Interviewer: The target is bacterial tRNA-specific adenosine deaminase: MDFTYFMELAFREARKAFEAGEVPVGAVVLDASSHVVGRGYNQVETLSDATAHAEIIALTAAMATLGNKYLNDCTLVVTLEPCPMCAGAIVNAKVGRVVFGAYDPKMGAAGSVLNVTGCRALNHQPEVFGGIMEARAQGLLQDFFAELRRKVR

The starting minibinder is: DRITVDRLVRLVARGLRRPYGVRDVTLEEVRAILQEALDDPRLERGPANRREGREVLRRVARGEMTVEEFRRVESRMVSFFYRRLEARRAR

Predicted complex (target, then binder):
């Protein structure tokens, strides 16, 4: 499976977030046959909901599409390292694999700040692959915050 | 059974080639990164994934890690090498 191709799909979602004035994080969920079964982009400001992260939206959609509360054979592809909340959701949904772009030195819970996805005390640990197109993911975030600073000033 | 340094190097190279698409990675590059990581005391400071990456390499070098234990951390180890390969090639 080519992680770069599926990360491009996550970037398309991230661009929707950027265009909506949201932190540009995008996610897709793939089934075992590499079909997209869920997608999401950050909507925290749009929905006035601090939990409306791309990952939560994409996972919810995938579970609805498949009719399953568990995503054991699915891959979550997300442009930014999951935070503690989303890492917990990944564990709860028993997601088989997580692929992420940029590492998050402030909130990353797949190894940067915490290792929730690799916590052996929990009942599930996904495979985790990070750094896919990291420079591009970092650049998109930097562009967003630079644009936000201009609008505030 | 115990995982050897040679087997770790081959598994990491495979993971760099297939999931990450780094088709031209050599075993020599992977060994160089392993050696650099073992010799770099700065990896004991900072993010948890950096500390984990070095600790896994030390345990494998000492013959202290089983194949089953390595399998649980394998994807994160490939990610550890990927970041360092990218940095190395940018020099």
């Amino acid at each position: 499976m080519d992680f770069t191709y599926f990360m491009e799909l996550a970037f398309r979602e991230a661009r929707k977030a950027f265009e909506a004035g949201e932190v540009p994080v995008g996610a897709v969920v793939l089934d075992a046959s590499s079909h997209v079964v869920g997608r999401g982009y950050n909507q925290v400001e749009t929905l006035s909901d601090a939990t409306a992260h791309a990952e939560i939206i994409a996972l919810t959609a995938a579970m609805a599409t498949l009719g399953n509360k568990y995503l054991n054979d699915c891959t979550l592809v997300v442009t930014l390292e999951p935070c503690p909340m989303c890492a917990g959701a990944i564990v709860n949904a028993k997601v088989g694999r997580v692929v992420f772009g940029a590492y998050d030195p402030k909130m990353g819970a797949a190894g940067s700040v915490l290792n929730v996805t690799g916590c052996r005390a929990l009942n599930h640990q996904p495979e985790v692959f990070g750094g896919i197109m990291e420079a591009r993911a970092q650049g998109l975030l930097q562009d967003f915050f630079a644009e936000l600073r201009r609008k505030v000033r | 059974d115990r995982i050897t340094v040679d087997r770790l190097v081959r598994l990491v190279a495979r993971g760099l080639r297939r999931p990450y698409g780094v088709r031209d990675v050599t075993l020599e590059e992977v060994r160089a990164i392993l050696q650099e990581a073992l010799d770099d005391p700065r990896l004991e400071r900072g993010p948890a994934n950096r500390r984990e990456g070095r600790e896994v390499l030390r345990r494998v070098a000492r013959g202290e890690m089983t194949v089953e234990e390595f399998r649980r951390v394998e994807s994160r180890m490939v990610s550890f090498f990927y970041r360092r390969l990218e940095a190395r090639r940018a020099r």

All structures and binding outcomes here are computed, not measured.

Is the effect of Y20Q/N49S on affinity positive, negative, or null?

Designer: Strongly negative, as predicted. Binder Y20 lies against target F129 and I132 and hydrogen-bonds to the G130 backbone, while binder N49 pairs backbones with target G111. The mutant cannot be placed reliably, so its contacts are unknown. Losing an aromatic ring from a hydrophobic patch is a plausible cause, but N49S could contribute.

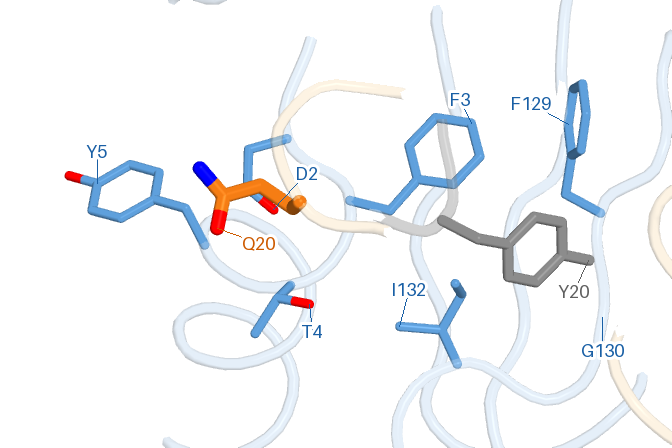
Y20Q overlaid on the earlier pose near target F3, F129, G130 and I132, with the old side chain gray, the new one orange and target residues blue. Only one of the repeated predictions is pictured each time, with dashes for its possible hydrogen bonds; the text counts only contacts that most of the models share.

Interviewer: If the starting binder carried R18K/S75V, would binding get stronger?

Designer: No, it is predicted to weaken sharply. Binder R18 only grazes target M1, whereas binder S75 nestles against target E127 and F129 and hydrogen-bonds to the V128 backbone. No dependable arrangement emerges for the mutant. Valine, branched and lacking a hydroxyl, may fit poorly there, though the two mutations aren't separated.

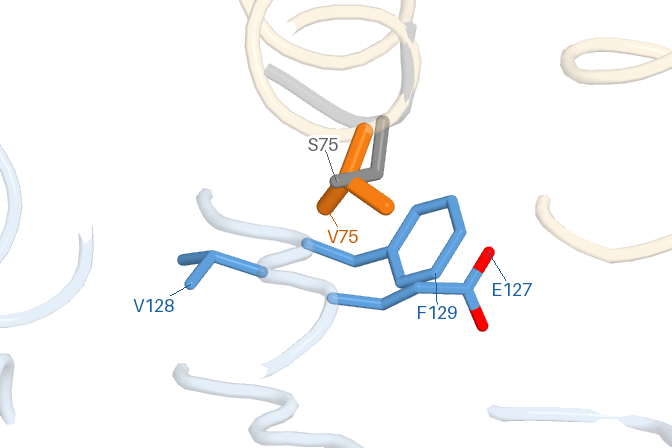
S75V superimposed on the earlier pose, beside target E127, V128 and F129.

Interviewer: Hypothetically, would R10E/P19Q make binding worse or better?

Designer: Neither, by prediction, so the starting design remains the incumbent. Binder position 10, in helix 1, has no lasting target contact with either charge. Glutamine at 19 meets target F3 and F129 as proline does. Binder Y82 loses contact with target G131, apparently at little net cost.

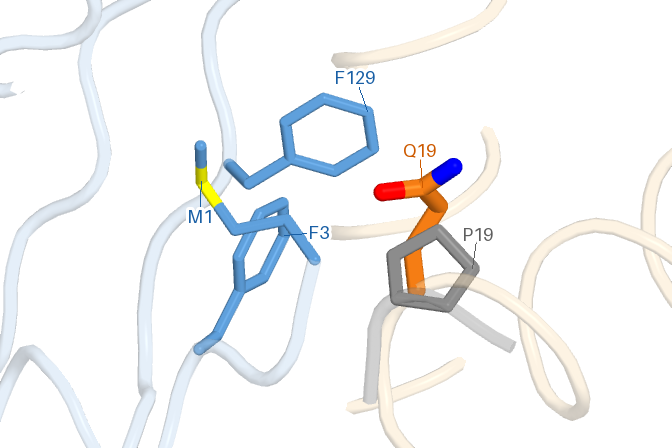
P19Q with target M1, F3 and F129.

Interviewer: I'm worried A48V might wreck binding. Should I be?

Designer: No, predicted binding improves greatly, and this mutant becomes the incumbent. In binder helix 4, A48 makes a backbone-to-backbone hydrogen bond with target G111. Valine keeps it and also bonds to target S112. Its side chain cannot form hydrogen bonds, so it presumably helps seat the main chain against this target loop.

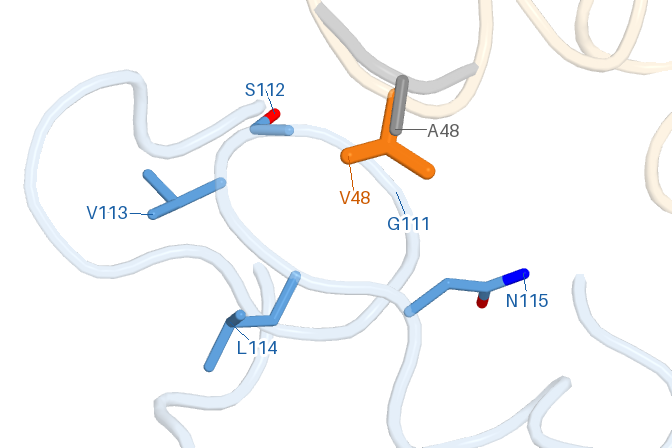
A48V beside the target loop from G111 to N115.

Interviewer: How does adding S75Y change affinity?

Designer: It is expected to lower it greatly. In binder helix 5, tyrosine still rests against target E127 and F129, but serine's hydrogen bond to the target V128 backbone disappears. Binder S79 loses its bond to V128 too. The bulky ring probably keeps the helix from settling close to this strand.

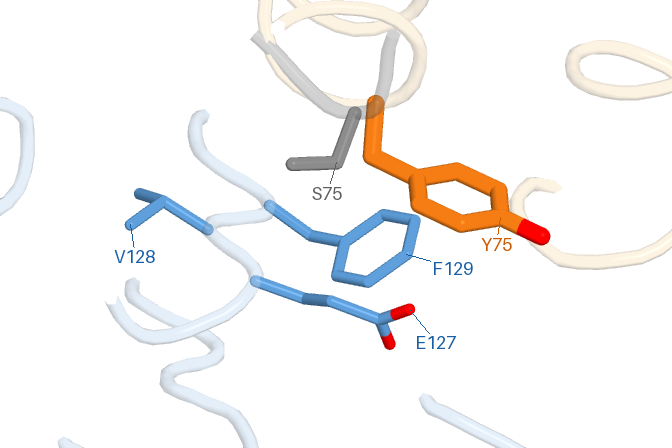
S75Y with target E127, V128 and F129.

Interviewer: Does A13L/N49E make the association less stable?

Designer: No, the modelled association becomes more stable, and both mutations join the incumbent. Binder position 13 has no persistent target contact before or after. Glutamate at 49 preserves asparagine's backbone bond and packing with target G111, while binder E52 gains contact with target N115. Helix 4 may sit better, but neither mutation can take sole credit.

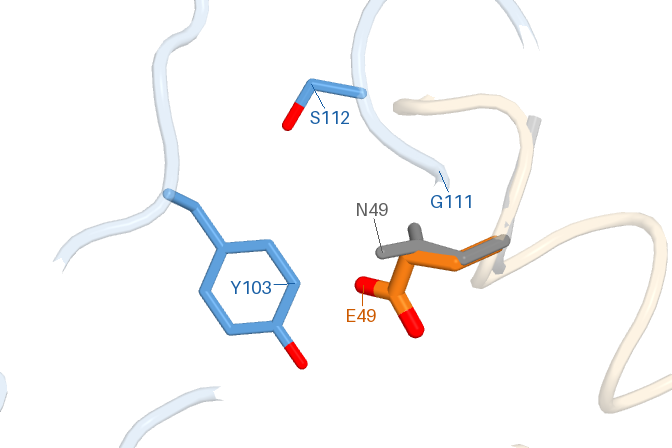
N49E with target Y103, G111 and S112.

Interviewer: Is the effect of P19Y/V48F positive, negative, or null?

Designer: About null in the predictions, so the incumbent stays. Tyrosine at 19 keeps proline's partners, target F3 and F129. Phenylalanine at 48 gives up the bond to target S112 but leans on G111 and N115. Binder R76 gains a backbone bond with target V128 as binder S79 loses its own bond there, and binder E52 lets go of target N115. Gains and losses may cancel.

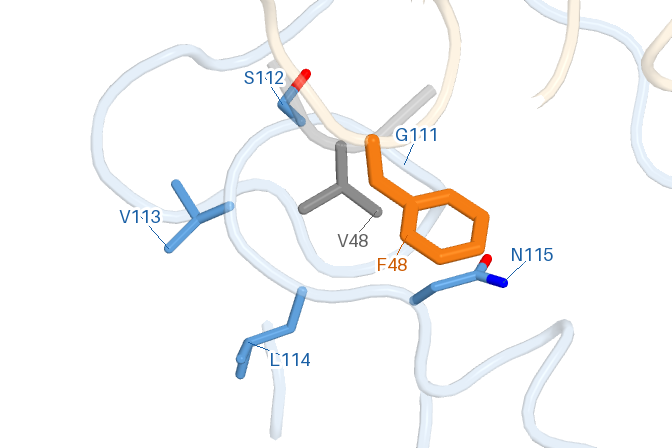
V48F alongside target G111, S112 and N115.

Interviewer: If the binder carried R76D, would it bind more strongly?

Designer: No, computed binding is far weaker. Binder R76 rests on target V128, which aspartate scarcely reaches. Arginine's long chain can cover a hydrophobic neighbor in a way a short carboxylate cannot. That may explain the loss, although reversing the charge could also matter.

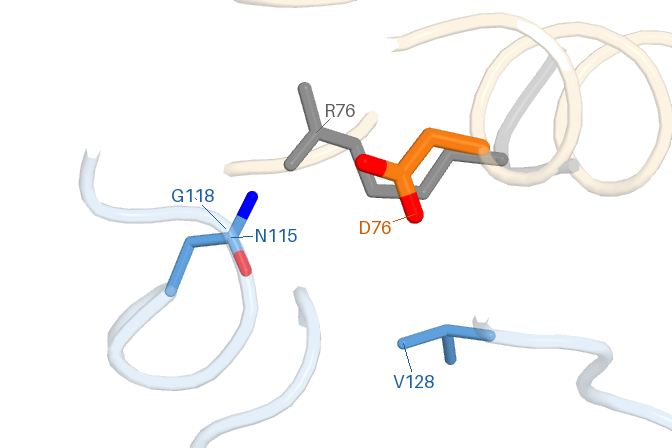
R76D with target N115, G118 and V128.

Interviewer: Would P19F/F70Y make this binder worse or better?

Designer: Better, by predicted affinity, and both mutations carry forward. Phenylalanine replaces proline against target F3 and F129, whose aromatic rings should welcome another. Binder position 70 makes no sustained target contact with either side chain. That makes P19F the more obvious explanation, but an indirect contribution from F70Y remains possible.

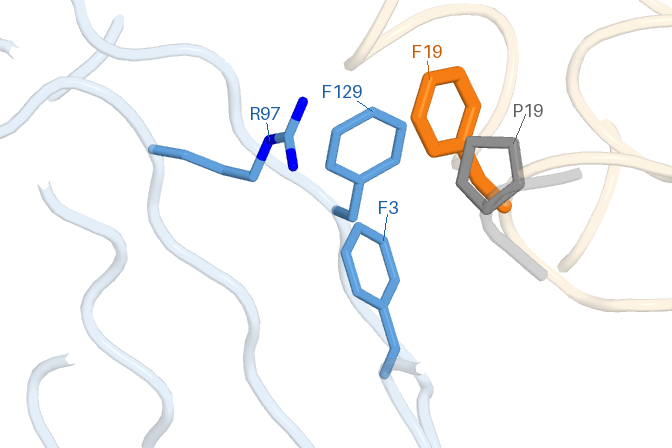
P19F with target F3, R97 and F129.

Interviewer: Should I worry that V48H/R83W might ruin binding?

Designer: Yes, binding is predicted to worsen severely. Histidine touches target N115 but loses valine's backbone bonds to G111 and S112. Tryptophan fails to keep arginine's contact with target Y103. Binder E49 now touches and hydrogen-bonds to that tyrosine, yet binder E52 loses its packing with target N115, and binder S79 its bond to target V128. Either mutation could drive this disruption.

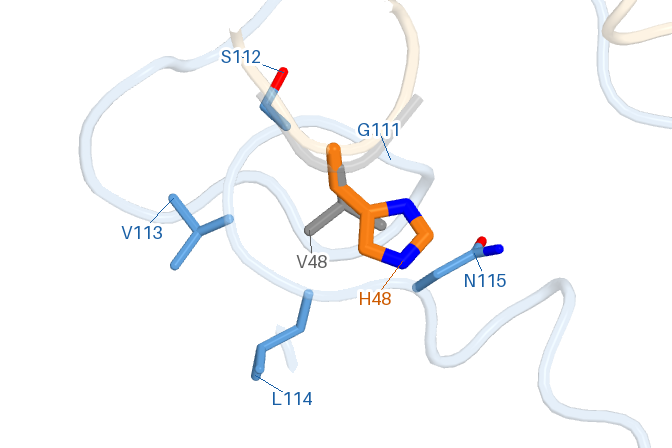
V48H beside target residues G111 through N115.

Interviewer: What does F19T/P47E do to affinity?

Designer: It lowers the computed affinity a great deal. Threonine still meets target F3 and F129, and glutamate, in a binder loop, still meets target S112, so the contacts don't explain the drop. A smaller hydrophobic surface at 19 or the loss of proline's rigidity at 47 might.

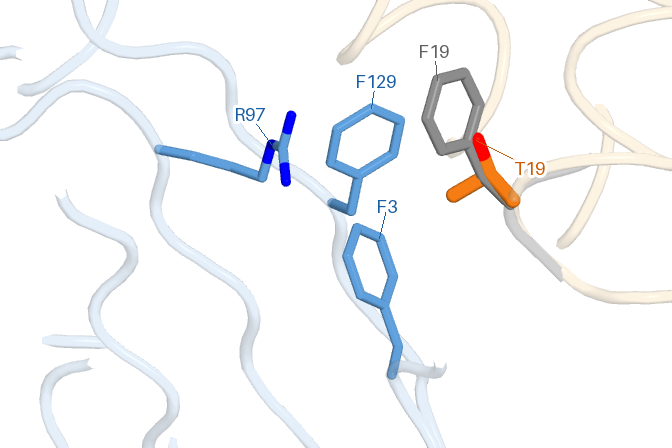
F19T with target F3, R97 and F129.

Interviewer: Does E52R/S79Y destabilize the association?

Designer: Yes, the predicted complex is far less stable. In the incumbent, binder E52 touches and hydrogen-bonds to target N115, and binder S79 bonds to the backbone of target V128 and G130. The mutant's placement is too uncertain to read. Tyrosine may be too large for serine's niche, though the charge reversal at 52 could also hurt.

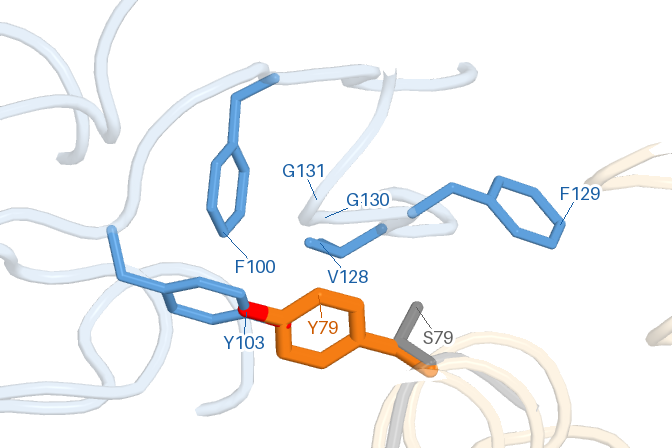
S79Y overlaid on the earlier pose, near target Y103 and V128 through G131.

Interviewer: Is V48Q/V73Y positive, negative, or null for affinity?

Designer: Negative, according to the prediction. Glutamine keeps the backbone bond to target G111 and reaches N115, but loses the bond to S112. Binder E52 also parts from target N115, perhaps displaced by glutamine. Binder position 73 has no regular target contact either way, although an indirect effect isn't excluded.

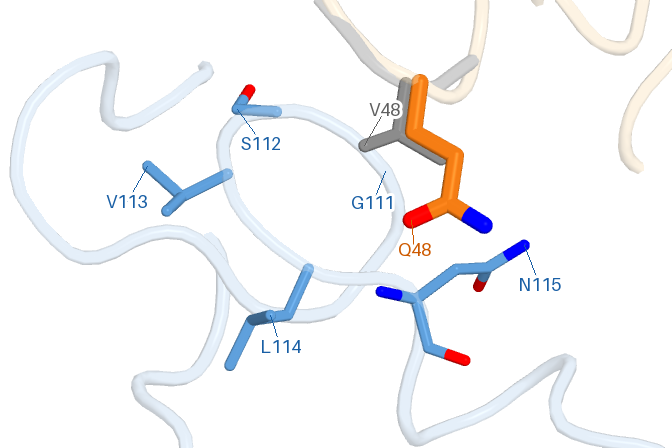
V48Q with target G111, S112 and N115.

Interviewer: If the binder carried R76K, would binding strengthen?

Designer: No, it is expected to weaken. In this incumbent, arginine only brushes target N115, G118 and V128. Lysine hydrogen-bonds to target N115 and T117 and sits against V128. The contacts look richer, so they don't account for the result.

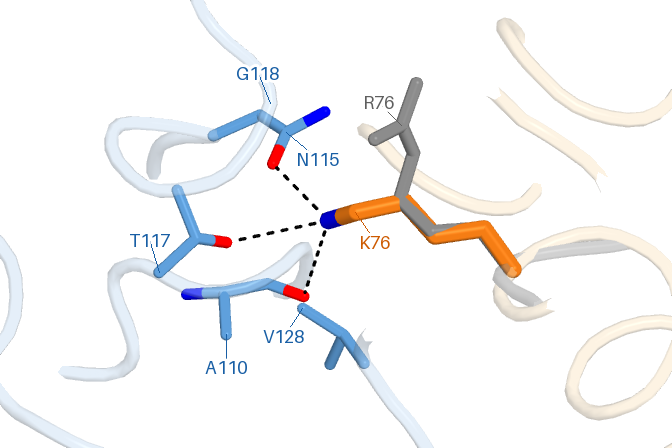
R76K with target N115, T117, G118 and V128.

Interviewer: Hypothetically, would F19W make binding worse or better?

Designer: Neither, as modelled, so phenylalanine stays. Tryptophan engages the same target pair, F3 and F129. The patch seems to have room for a larger ring without rewarding it.

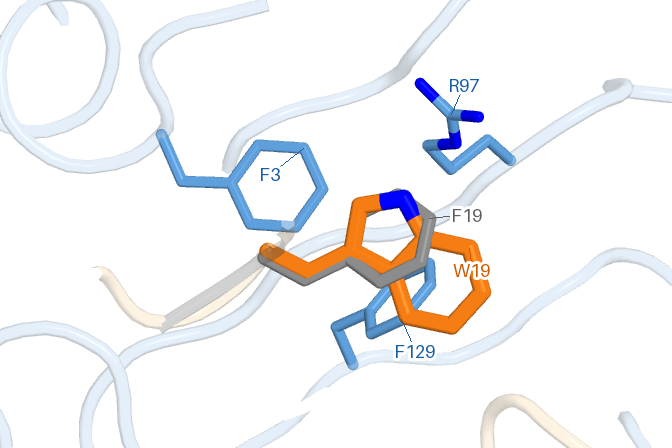
F19W with target F3, R97 and F129.

Interviewer: Which design comes out best overall?

Designer: The one carrying A13L/P19F/A48V/N49E/F70Y, which has a confidently modelled interface and is predicted to bind far better than the start: DRITVDRLVRLVLRGLRRFYGVRDVTLEEVRAILQEALDDPRLERGPVERREGREVLRRVARGEMTVEEYRRVESRMVSFFYRRLEARRAR

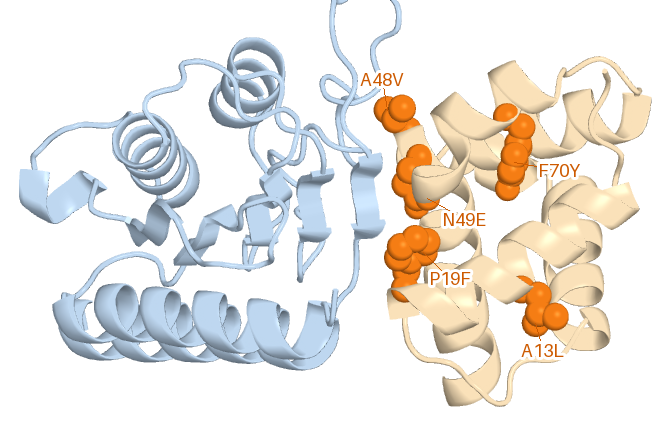
The whole final complex, with the target pale blue, the binder pale orange and side chains that differ from the start as orange spheres.

Interviewer: What does this target want from a binder?

Designer: The predictions favor hydrogen bonds to two stretches of its backbone. At target G111 and S112, valine at binder 48 is the clearest gain, flanked by P47 and E49, with binder E52 holding target N115. Along target V128 to G130, they favor small, hydroxyl-bearing serines at binder 75 and 79.

They also favor aromatic cover for target F3, F129 and I132: phenylalanine or tryptophan at binder 19, and tyrosine at 20. Arginine is preferred over aspartate or lysine at binder 76, and binder R83 stays against target Y103.

They argue against bulk at the two serines, and against histidine or glutamine at binder 48. Only binder positions 19, 48, 75 and 76 are ever mutated alone, so preferences drawn from paired mutations are less certain.